Fitting a nanobody to a clostridial KH domain protein

A binder at this site on the KH type-2 domain-containing protein from Clostridia faces a mixed surface. Hydrophobic side chains from a helix and neighboring strands lie among acidic and basic ones, so the problem is to cover the nonpolar patch without stripping water from charges that then have no partner. All structures and effects on binding described here are computational predictions, not measurements.

The target sequence: MDTDNNAPLLLLDNESLAQILVNGDFRFTALTFEEAKAILDMNFDAEVQRCFISKELENVIYDYIGIERREFPYKATREMKIGQDAVAIKLYVTPSGTQPIILGEEGEQAKKIQNVYVYCQHVVRLK

The starting nanobody: QVQLQESGGGLVQAGGSLRLSCAASGNTVSNYPMGWYRQAPGKEREFVAAIFRNGSPVYADSVKGRFTISRDNAKNTVYLQMNSLKPEDTAVYYCASDFGAYWGQGTQVTVSS

Predicted starting complex, target first:
């Protein structure tokens, strides 16, 4: 049993989320940008761990979602512990002139930024 | 299955205080994020506050400094202490688990001027 009540909140992108979803049962709940901002602006101190390396995605998180916190310590992550939660920021990028494919609702939870759509989710590992 | 029951709503004058309670069954409030949302007539439901497994709270900007979320693990209950209430805080307040995976029925808070 990998339960850890003090496990950090993970900050995930498409790729890091895909690596985590290989095993286990997970629950996803859509987040508005205001909810994602509130979660990511809170001062967890070293309790939010960024699981991706992408300056472009960091800039989206900082500037487009509008969060004020600018530093999330990086740690490569292969799994979530049972009961651990995360914020997943999903980007959908299309070639110029091609309509993006969006799997979630467009609007408050998913917004278009020129050839990129941003979609935020809260994720919990259940099993 | 998870069930959430809010209580503590009512009518209060501006500047007053009120404490909401959310009794949970079917989950353990210390194992998942628990939170509060509110919905005023004709408006979309909005996030108010949440408390994470480790006890860390988060607040919407509109309530920061005035509202406090807490929990009592022995009673499996989450609280929202609302101070310095304003008429714009008038809404139905909902308890939620995991940012909306499960919802309570809501409790009315009315703040008169």
């Amino acid at each position: 049993m990998d339960t850890d009540n003090n496990a950090p909140l993970l900050l995930l992108d498409n790729e890091s989320l895909a690596q985590i979803l290989v095993n286990g049962d997970f629950r996803f709940t859509a987040l508005t940008f205001e909810e994602a901002k509130a979660i990511l602006d809170m001062n967890f101190d070293a309790e939010v761990q960024r699981c991706f390396i992408s300056k472009e995605l960091e800039n989206v998180i900082y500037d487009y979602i509008g969060i004020e916190r600018r530093e999330f310590p990086y740690k490569a992550t292969r799994e979530m512990k049972i009961g651990q939660d995360a914020v997943a920021i999903k980007l959908y990028v299309t070639p110029s002139g091609t309509q993006p494919i969006i799997l979630g609702e467009e609007g408050e939870q998913a917004k278009k930024i020129q050839n990129v759509y941003v979609y935020c989710q809260h994720v919990v590992r259940l099993k | 299955q998870v069930q959430l029951q809010e209580s503590g709503g009512g009518l209060v004058q501006a500047g007053g205080s009120l404490r909401l309670s959310c009794a949970a069954s079917g989950n353990t409030v210390s194992n998942y994020p628990m939170g509060w949302y509110r919905q005023a007539p004709g408006k979309e439901r909005e996030f108010v506050a949440a408390i994470f497994r480790n006890g860390s709270p988060v607040y919407a900007d509109s309530v920061k400094g005035r509202f406090t979320i807490s929990r009592d693990n022995a009673k499996n209950t989450v609280y929202l202490q609302m101070n310095s209430l304003k008429p714009e805080d008038t809404a139905v307040y909902y308890c939620a688990s995991d940012f909306g995976a499960y919802w309570g029925q809501g409790t009315q808070v009315t703040v008169s001027s």

Numbering runs sequentially along each chain, without an antibody scheme. At the start, the nanobody's F47, F52 and V58 cover the target helix bearing A38, I39 and M42, while its F99 lies between that helix and target H122. Nearby, binder D98 pairs with target R27, and binder Y37 hydrogen-bonds to target E35. Every mutation is in the nanobody, and each candidate is built on the running best and compared with it.

The first candidate carries R53K in CDR2, and predicted affinity falls sharply. The arginine rests against target G83 and hydrogen-bonds to the backbone there and at D4, whereas the lysine variant cannot be placed reliably on the target. Since the charge is preserved, the likely loss is the flat guanidinium group, which can donate hydrogen bonds in several directions at once.

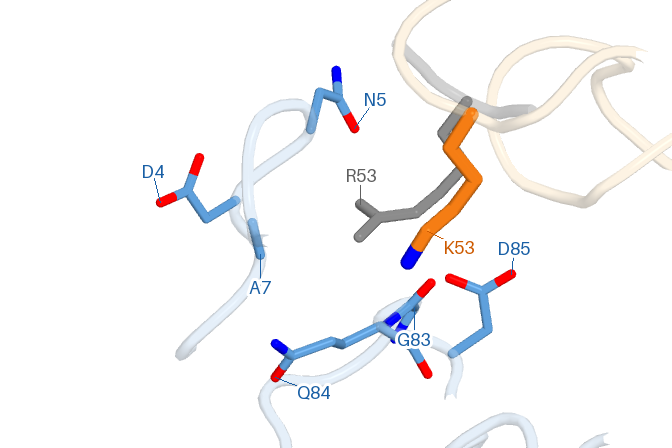
R53K overlaid on the earlier pose, with the old side chain gray, the new one orange, and target residues including D4, G83 and D85 blue. These views use one predicted model apiece and draw its polar contacts as dashes; the text follows the consensus of the predictions, so the two can differ.

N54S and V58F, both in CDR2, are together predicted to impair binding severely. Binder N54 hydrogen-bonds to target E47, and binder V58 sits on target A38 and M42. No dependable complex emerges for the variant. Serine may be too short to reach the glutamate, or phenylalanine too bulky against the helix, but the effects cannot be separated.

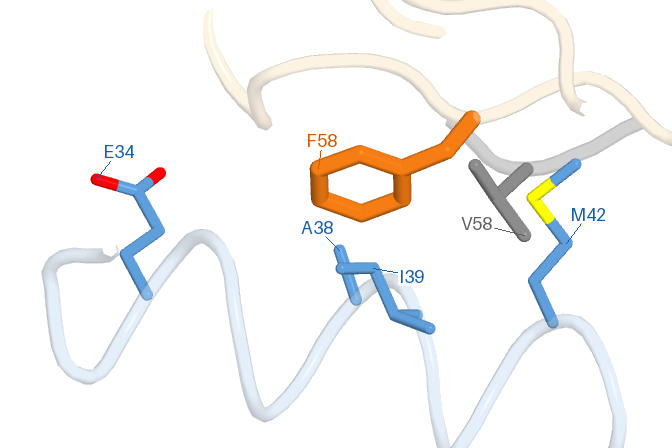
V58F beside target E34, A38, I39 and M42.

Combining P33Y in CDR1 with F99L in CDR3 is computed to be strongly unfavorable. Both original residues touch target H122, and the phenylalanine also reaches target L31 and I39. With the variant's position uncertain, I can only suggest that tyrosine crowds a small space, that leucine underfills a larger one, or both.

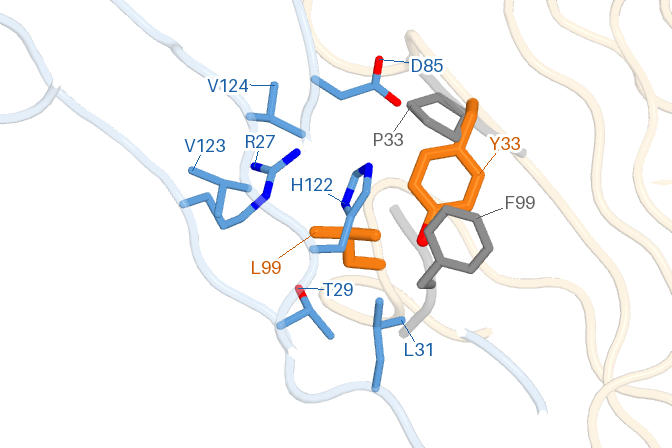
P33Y and F99L overlaid on the earlier pose, near target L31, D85 and H122.

With P33T alone, predicted affinity falls steeply. The proline's contact with target H122 gives way to a model with no settled binding arrangement. Threonine is close to proline in size, so bulk is an unlikely cause; its hydroxyl may be poorly accommodated here.

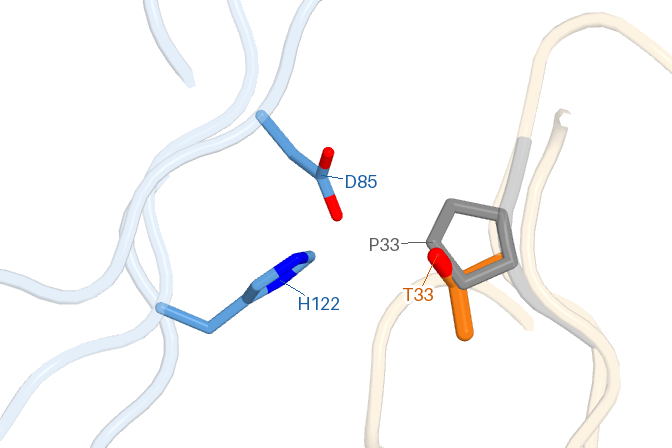
P33T beside target D85 and H122.

F99N is predicted to diminish binding greatly. It swaps the ring lying among target L31, I39 and H122 for a short amide, and the variant finds no convincing fit. An amide would cover less of this largely nonpolar surface and would be costly to bury without hydrogen-bond partners.

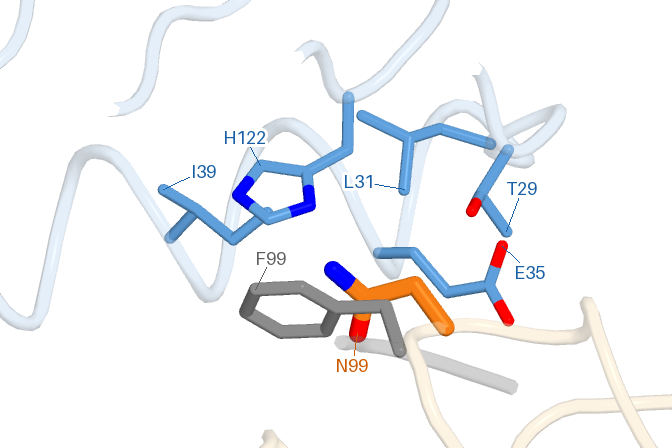
F99N among target L31, E35, I39 and H122.

Tyrosine at the same position, F99Y, is computed to be highly unfavorable. The ring that meets target L31, I39 and H122 is retained, yet the complex is no longer well defined. Only a hydroxyl has been added, which suggests that the ring's tip has either no spare room or no polar partner.

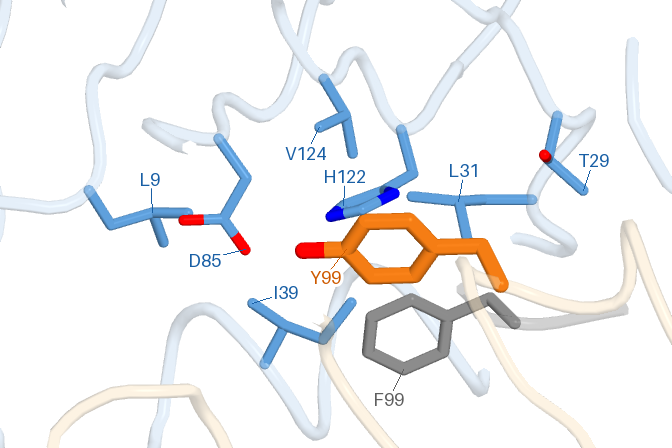
F99Y overlaid on the earlier pose, near target L9, L31, I39 and H122.

In CDR2, F52H makes predicted affinity fall a long way. The phenylalanine spans target I39, M42, F44 and D85, while the histidine variant has no trustworthy placement. A smaller, more polar ring is probably a poor match for that mostly greasy surface. The starting nanobody is still the running best.

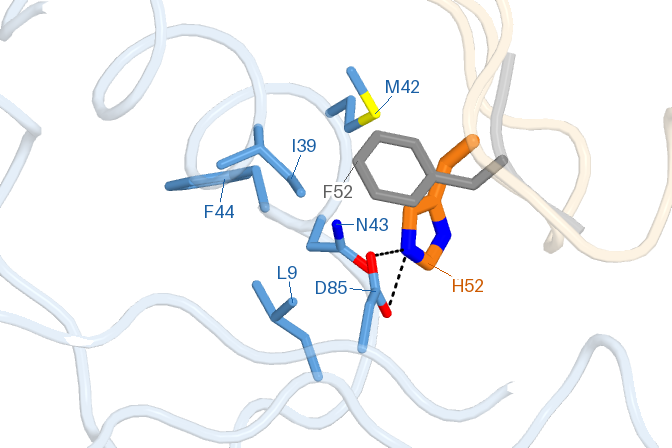
F52H beside target I39, M42, F44 and D85.

P33V, in CDR1, is predicted to improve binding. Where proline rested on target H122, valine only grazes H122 and D85, but its neighbors adjust. Binder R53 gains a salt bridge to target D85, and binder D98 settles against target H122. In exchange, binder Y32 leaves target V124, binder S56 leaves target F44, and the hydrogen bond to the target's D4 backbone goes. The benefit may therefore be indirect, through a reseating of the loops. Valine has nearly threonine's shape, so the contrast between them points to a preference for a small nonpolar side chain. P33V is carried forward in the running best.

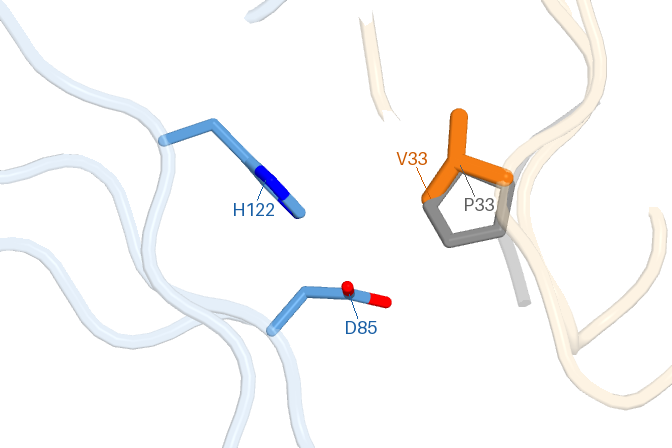
P33V beside target D85 and H122.

On this background, D98N in CDR3 is predicted to impair binding heavily. The aspartate forms a salt bridge with target R27, touches target H122 and makes a backbone hydrogen bond to target T29, though it also lies near the like charge of target D85. The neutral amide yields no reliable complex, suggesting that the salt bridge is worth more than any repulsion relieved.

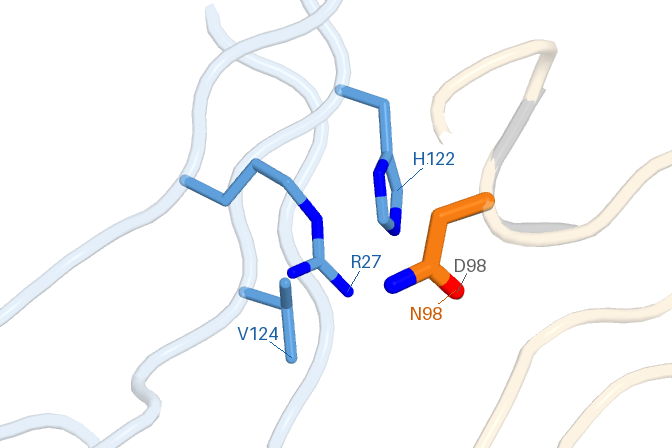
D98N overlaid on the earlier pose, near target R27, H122 and V124.

The adjacent CDR3 mutations F99A and G100V bring a large fall in predicted affinity. Beforehand, the phenylalanine lies against target L31, I39 and H122, and the glycine skims target T29; afterward, the binding geometry is unresolved. Losing the ring is a plausible cause, given the other substitutions there, although valine could also strain a turn that glycine allows.

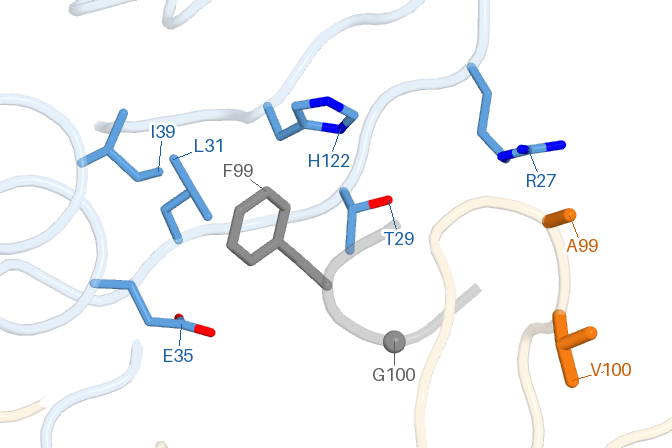
F99A and G100V overlaid on the earlier pose, near target T29, L31, I39 and H122.

F52M, in CDR2, is computed to be favorable. In the running best the phenylalanine contacts target I39, M42 and D85, and methionine keeps only I39, so the contacts do not explain the gain. Methionine does remain hydrophobic, unlike histidine, and its flexibility might ease the fit. The running best now carries P33V and F52M.

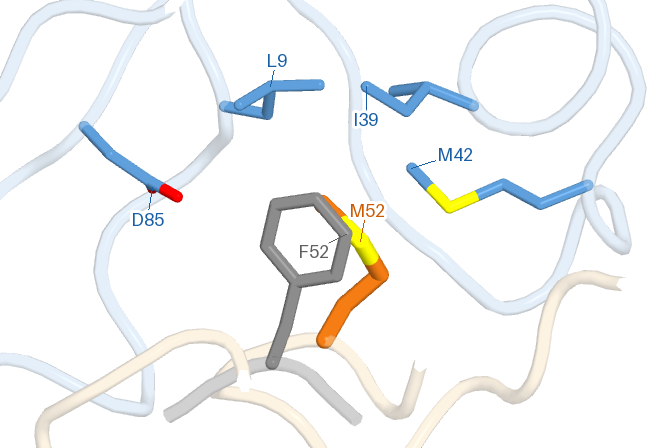
F52M beside target L9, I39, M42 and D85.

Pairing N31P in CDR1 with G100D in CDR3 is predicted to diminish binding drastically. Binder N31 has no persistent contact and binder G100 only brushes target T29, so lost contacts hardly explain why the variant cannot be positioned with confidence. Either mutation could restrict its loop's backbone, and the aspartate also brings negative charge toward an already acidic target.

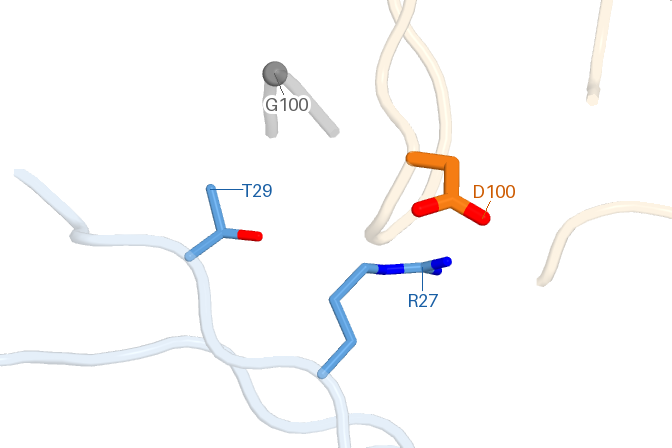
G100D overlaid on the earlier pose, near target R27 and T29.

S56N, in CDR2, leaves predicted affinity essentially unchanged. The serine makes glancing contact with target M42, whereas asparagine reaches target F44 and hydrogen-bonds to target E47. Meanwhile, binder M52 loses target I39, and binder R53 loses its hydrogen bond to the target's G83 backbone. Gains and losses appear to cancel, and the mutation is not kept.

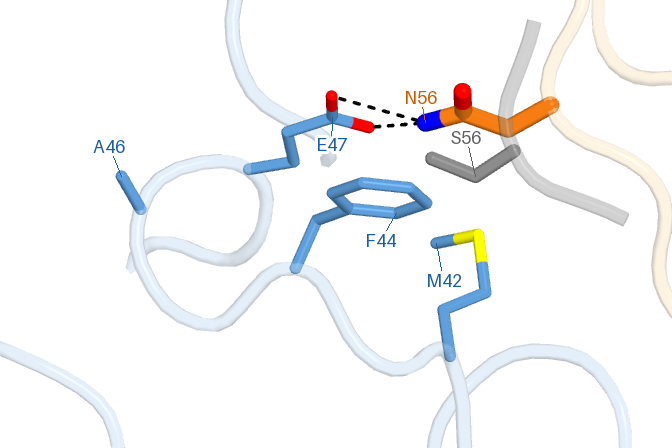
S56N beside target M42, F44, A46 and E47.

Next door, P57E is computed to be about neutral. Proline and glutamate alike scarcely reach target M42. Binder V58 picks up target I39 as binder M52 releases it, and the bond from binder R53 to target G83 is again lost. Position 57 seems peripheral enough to tolerate a charge, and the running best retains its proline.

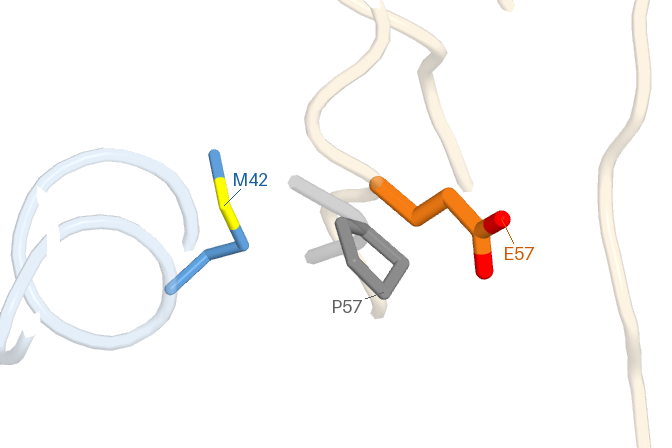
P57E beside target M42.

Y32D in CDR1 with G100T in CDR3 is predicted to impair binding substantially. The aspartate forms a salt bridge with target R27, which the tyrosine hardly touched, and the threonine extends glycine's faint contact with target T29 to A30 and E35. Elsewhere, binder R53 leans on target G83 but loses its salt bridge to D85, binder D98 trades packing on target H122 for a hydrogen bond, and binder A101 comes off target R27. The new ion pair apparently fails to pay for disturbing the existing network, though neither mutation can be blamed individually.

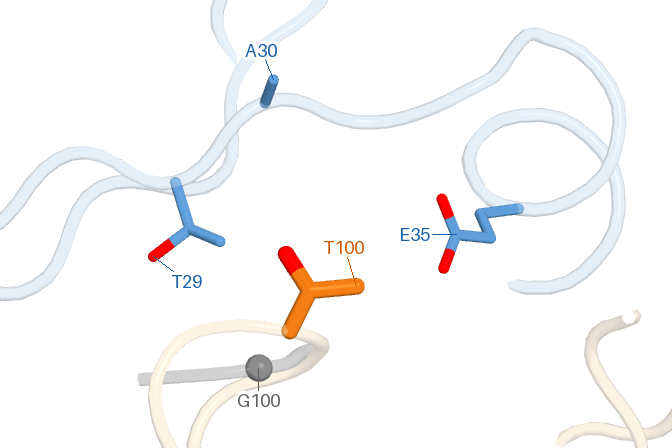
G100T beside target T29, A30 and E35.

With D98K in CDR3, predicted affinity falls markedly. The aspartate lies against target H122 and is paired with target R27; the lysine variant adopts no credible binding mode. Lysine would put a positive charge beside the arginine, and together with D98N this argues that the position needs its negative charge.

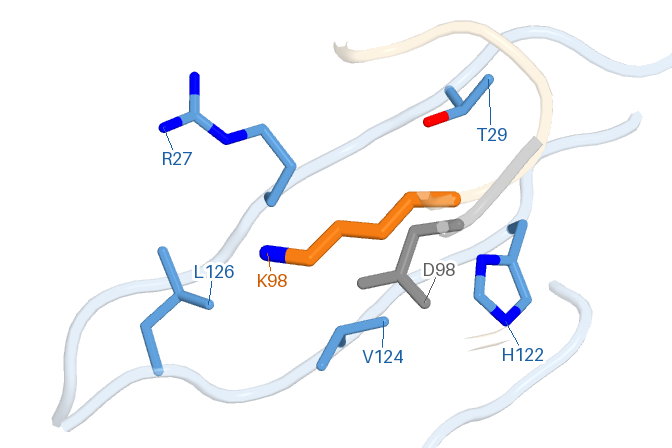
D98K near target R27, T29 and H122.

M52Y in CDR2 and G100H in CDR3 are jointly predicted to boost binding. Where methionine met only target I39, tyrosine covers target I39, M42, N43 and D85 and hydrogen-bonds to the last. An aromatic ring with a polar tip seems well suited to a hydrophobic patch that ends in a carboxylate. Histidine, replacing glycine's light touch, lies against target T29 and hydrogen-bonds to the target's A30 backbone. Binder A50 and S56 close onto target M42, and binder F47 shifts from target E35 to E34. The hydrogen bond from binder R53 to target G83 is lost, as is the salt bridge from binder D61 to target K37. The credit belongs to the pair, and both join P33V in the running best.

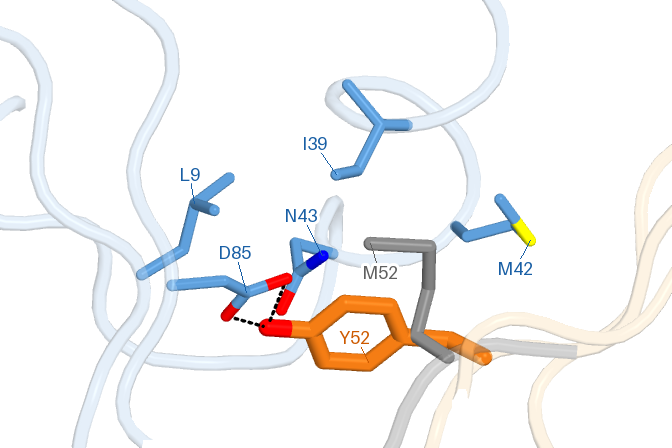
M52Y beside target I39, M42, N43 and D85.

Y52M, which restores methionine while keeping binder H100, is computed to be very unfavorable. The tyrosine's broad contact with the helix and its hydrogen bond to target D85 are removed, and no well-defined complex remains. Methionine served well alongside binder G100, so its value evidently depends on context. The histidine brings no benefit on the methionine background and appears to need the tyrosine; whether tyrosine needs the histidine is untested. The running best stays as it is.

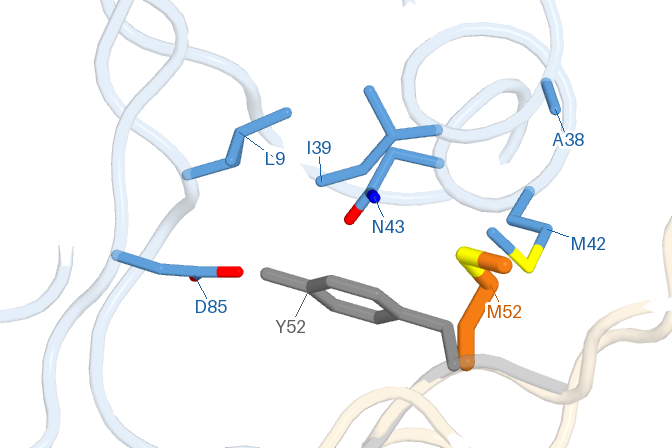
Y52M overlaid on the earlier pose, near target I39, M42, N43 and D85.

The best design overall differs from the start by P33V, F52Y and G100H. Its interface is modelled with confidence, and its predicted binding is greatly improved over that of the starting nanobody.

Its sequence: QVQLQESGGGLVQAGGSLRLSCAASGNTVSNYVMGWYRQAPGKEREFVAAIYRNGSPVYADSVKGRFTISRDNAKNTVYLQMNSLKPEDTAVYYCASDFHAYWGQGTQVTVSS

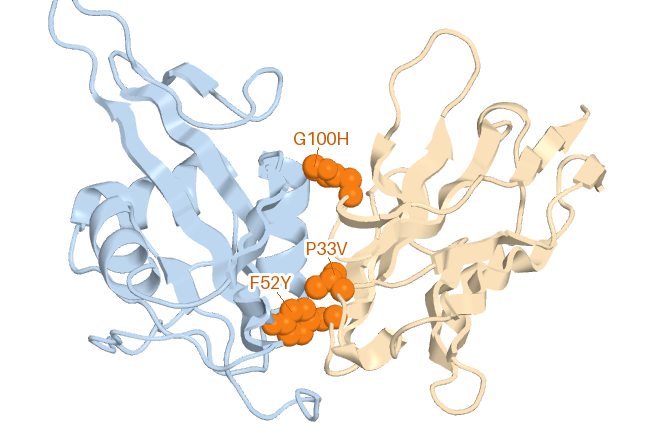
The final complex, with the target pale blue, the nanobody pale orange, and the side chains from P33V, F52Y and G100H as orange spheres.

For this target, the predictions favor a hydrophobic center bordered by well-matched polar groups. At the center they favor phenylalanine at binder position 99, against target L31, I39 and H122, and a small nonpolar valine at 33, which ends up on target M42. Binder position 52 suits a large, mostly hydrophobic side chain, best of all a tyrosine reaching target D85, in combination with binder H100 on target T29. Binder Y37, F47 and V58 line the helix, though none is tested alone. At the border, the favored residues are binder D98, opposite target R27, and binder R53, which engages target D85 and nearby backbone. Binder positions 56 and 57 tolerate the changes tried without benefiting.

The predictions argue against shrinking or hydroxylating binder F99, placing threonine at 33 or histidine at 52, neutralizing or reversing the charge at 98, substituting lysine at 53, and combining M52 with H100. They also favor judging any new contact by what it displaces elsewhere in the interface.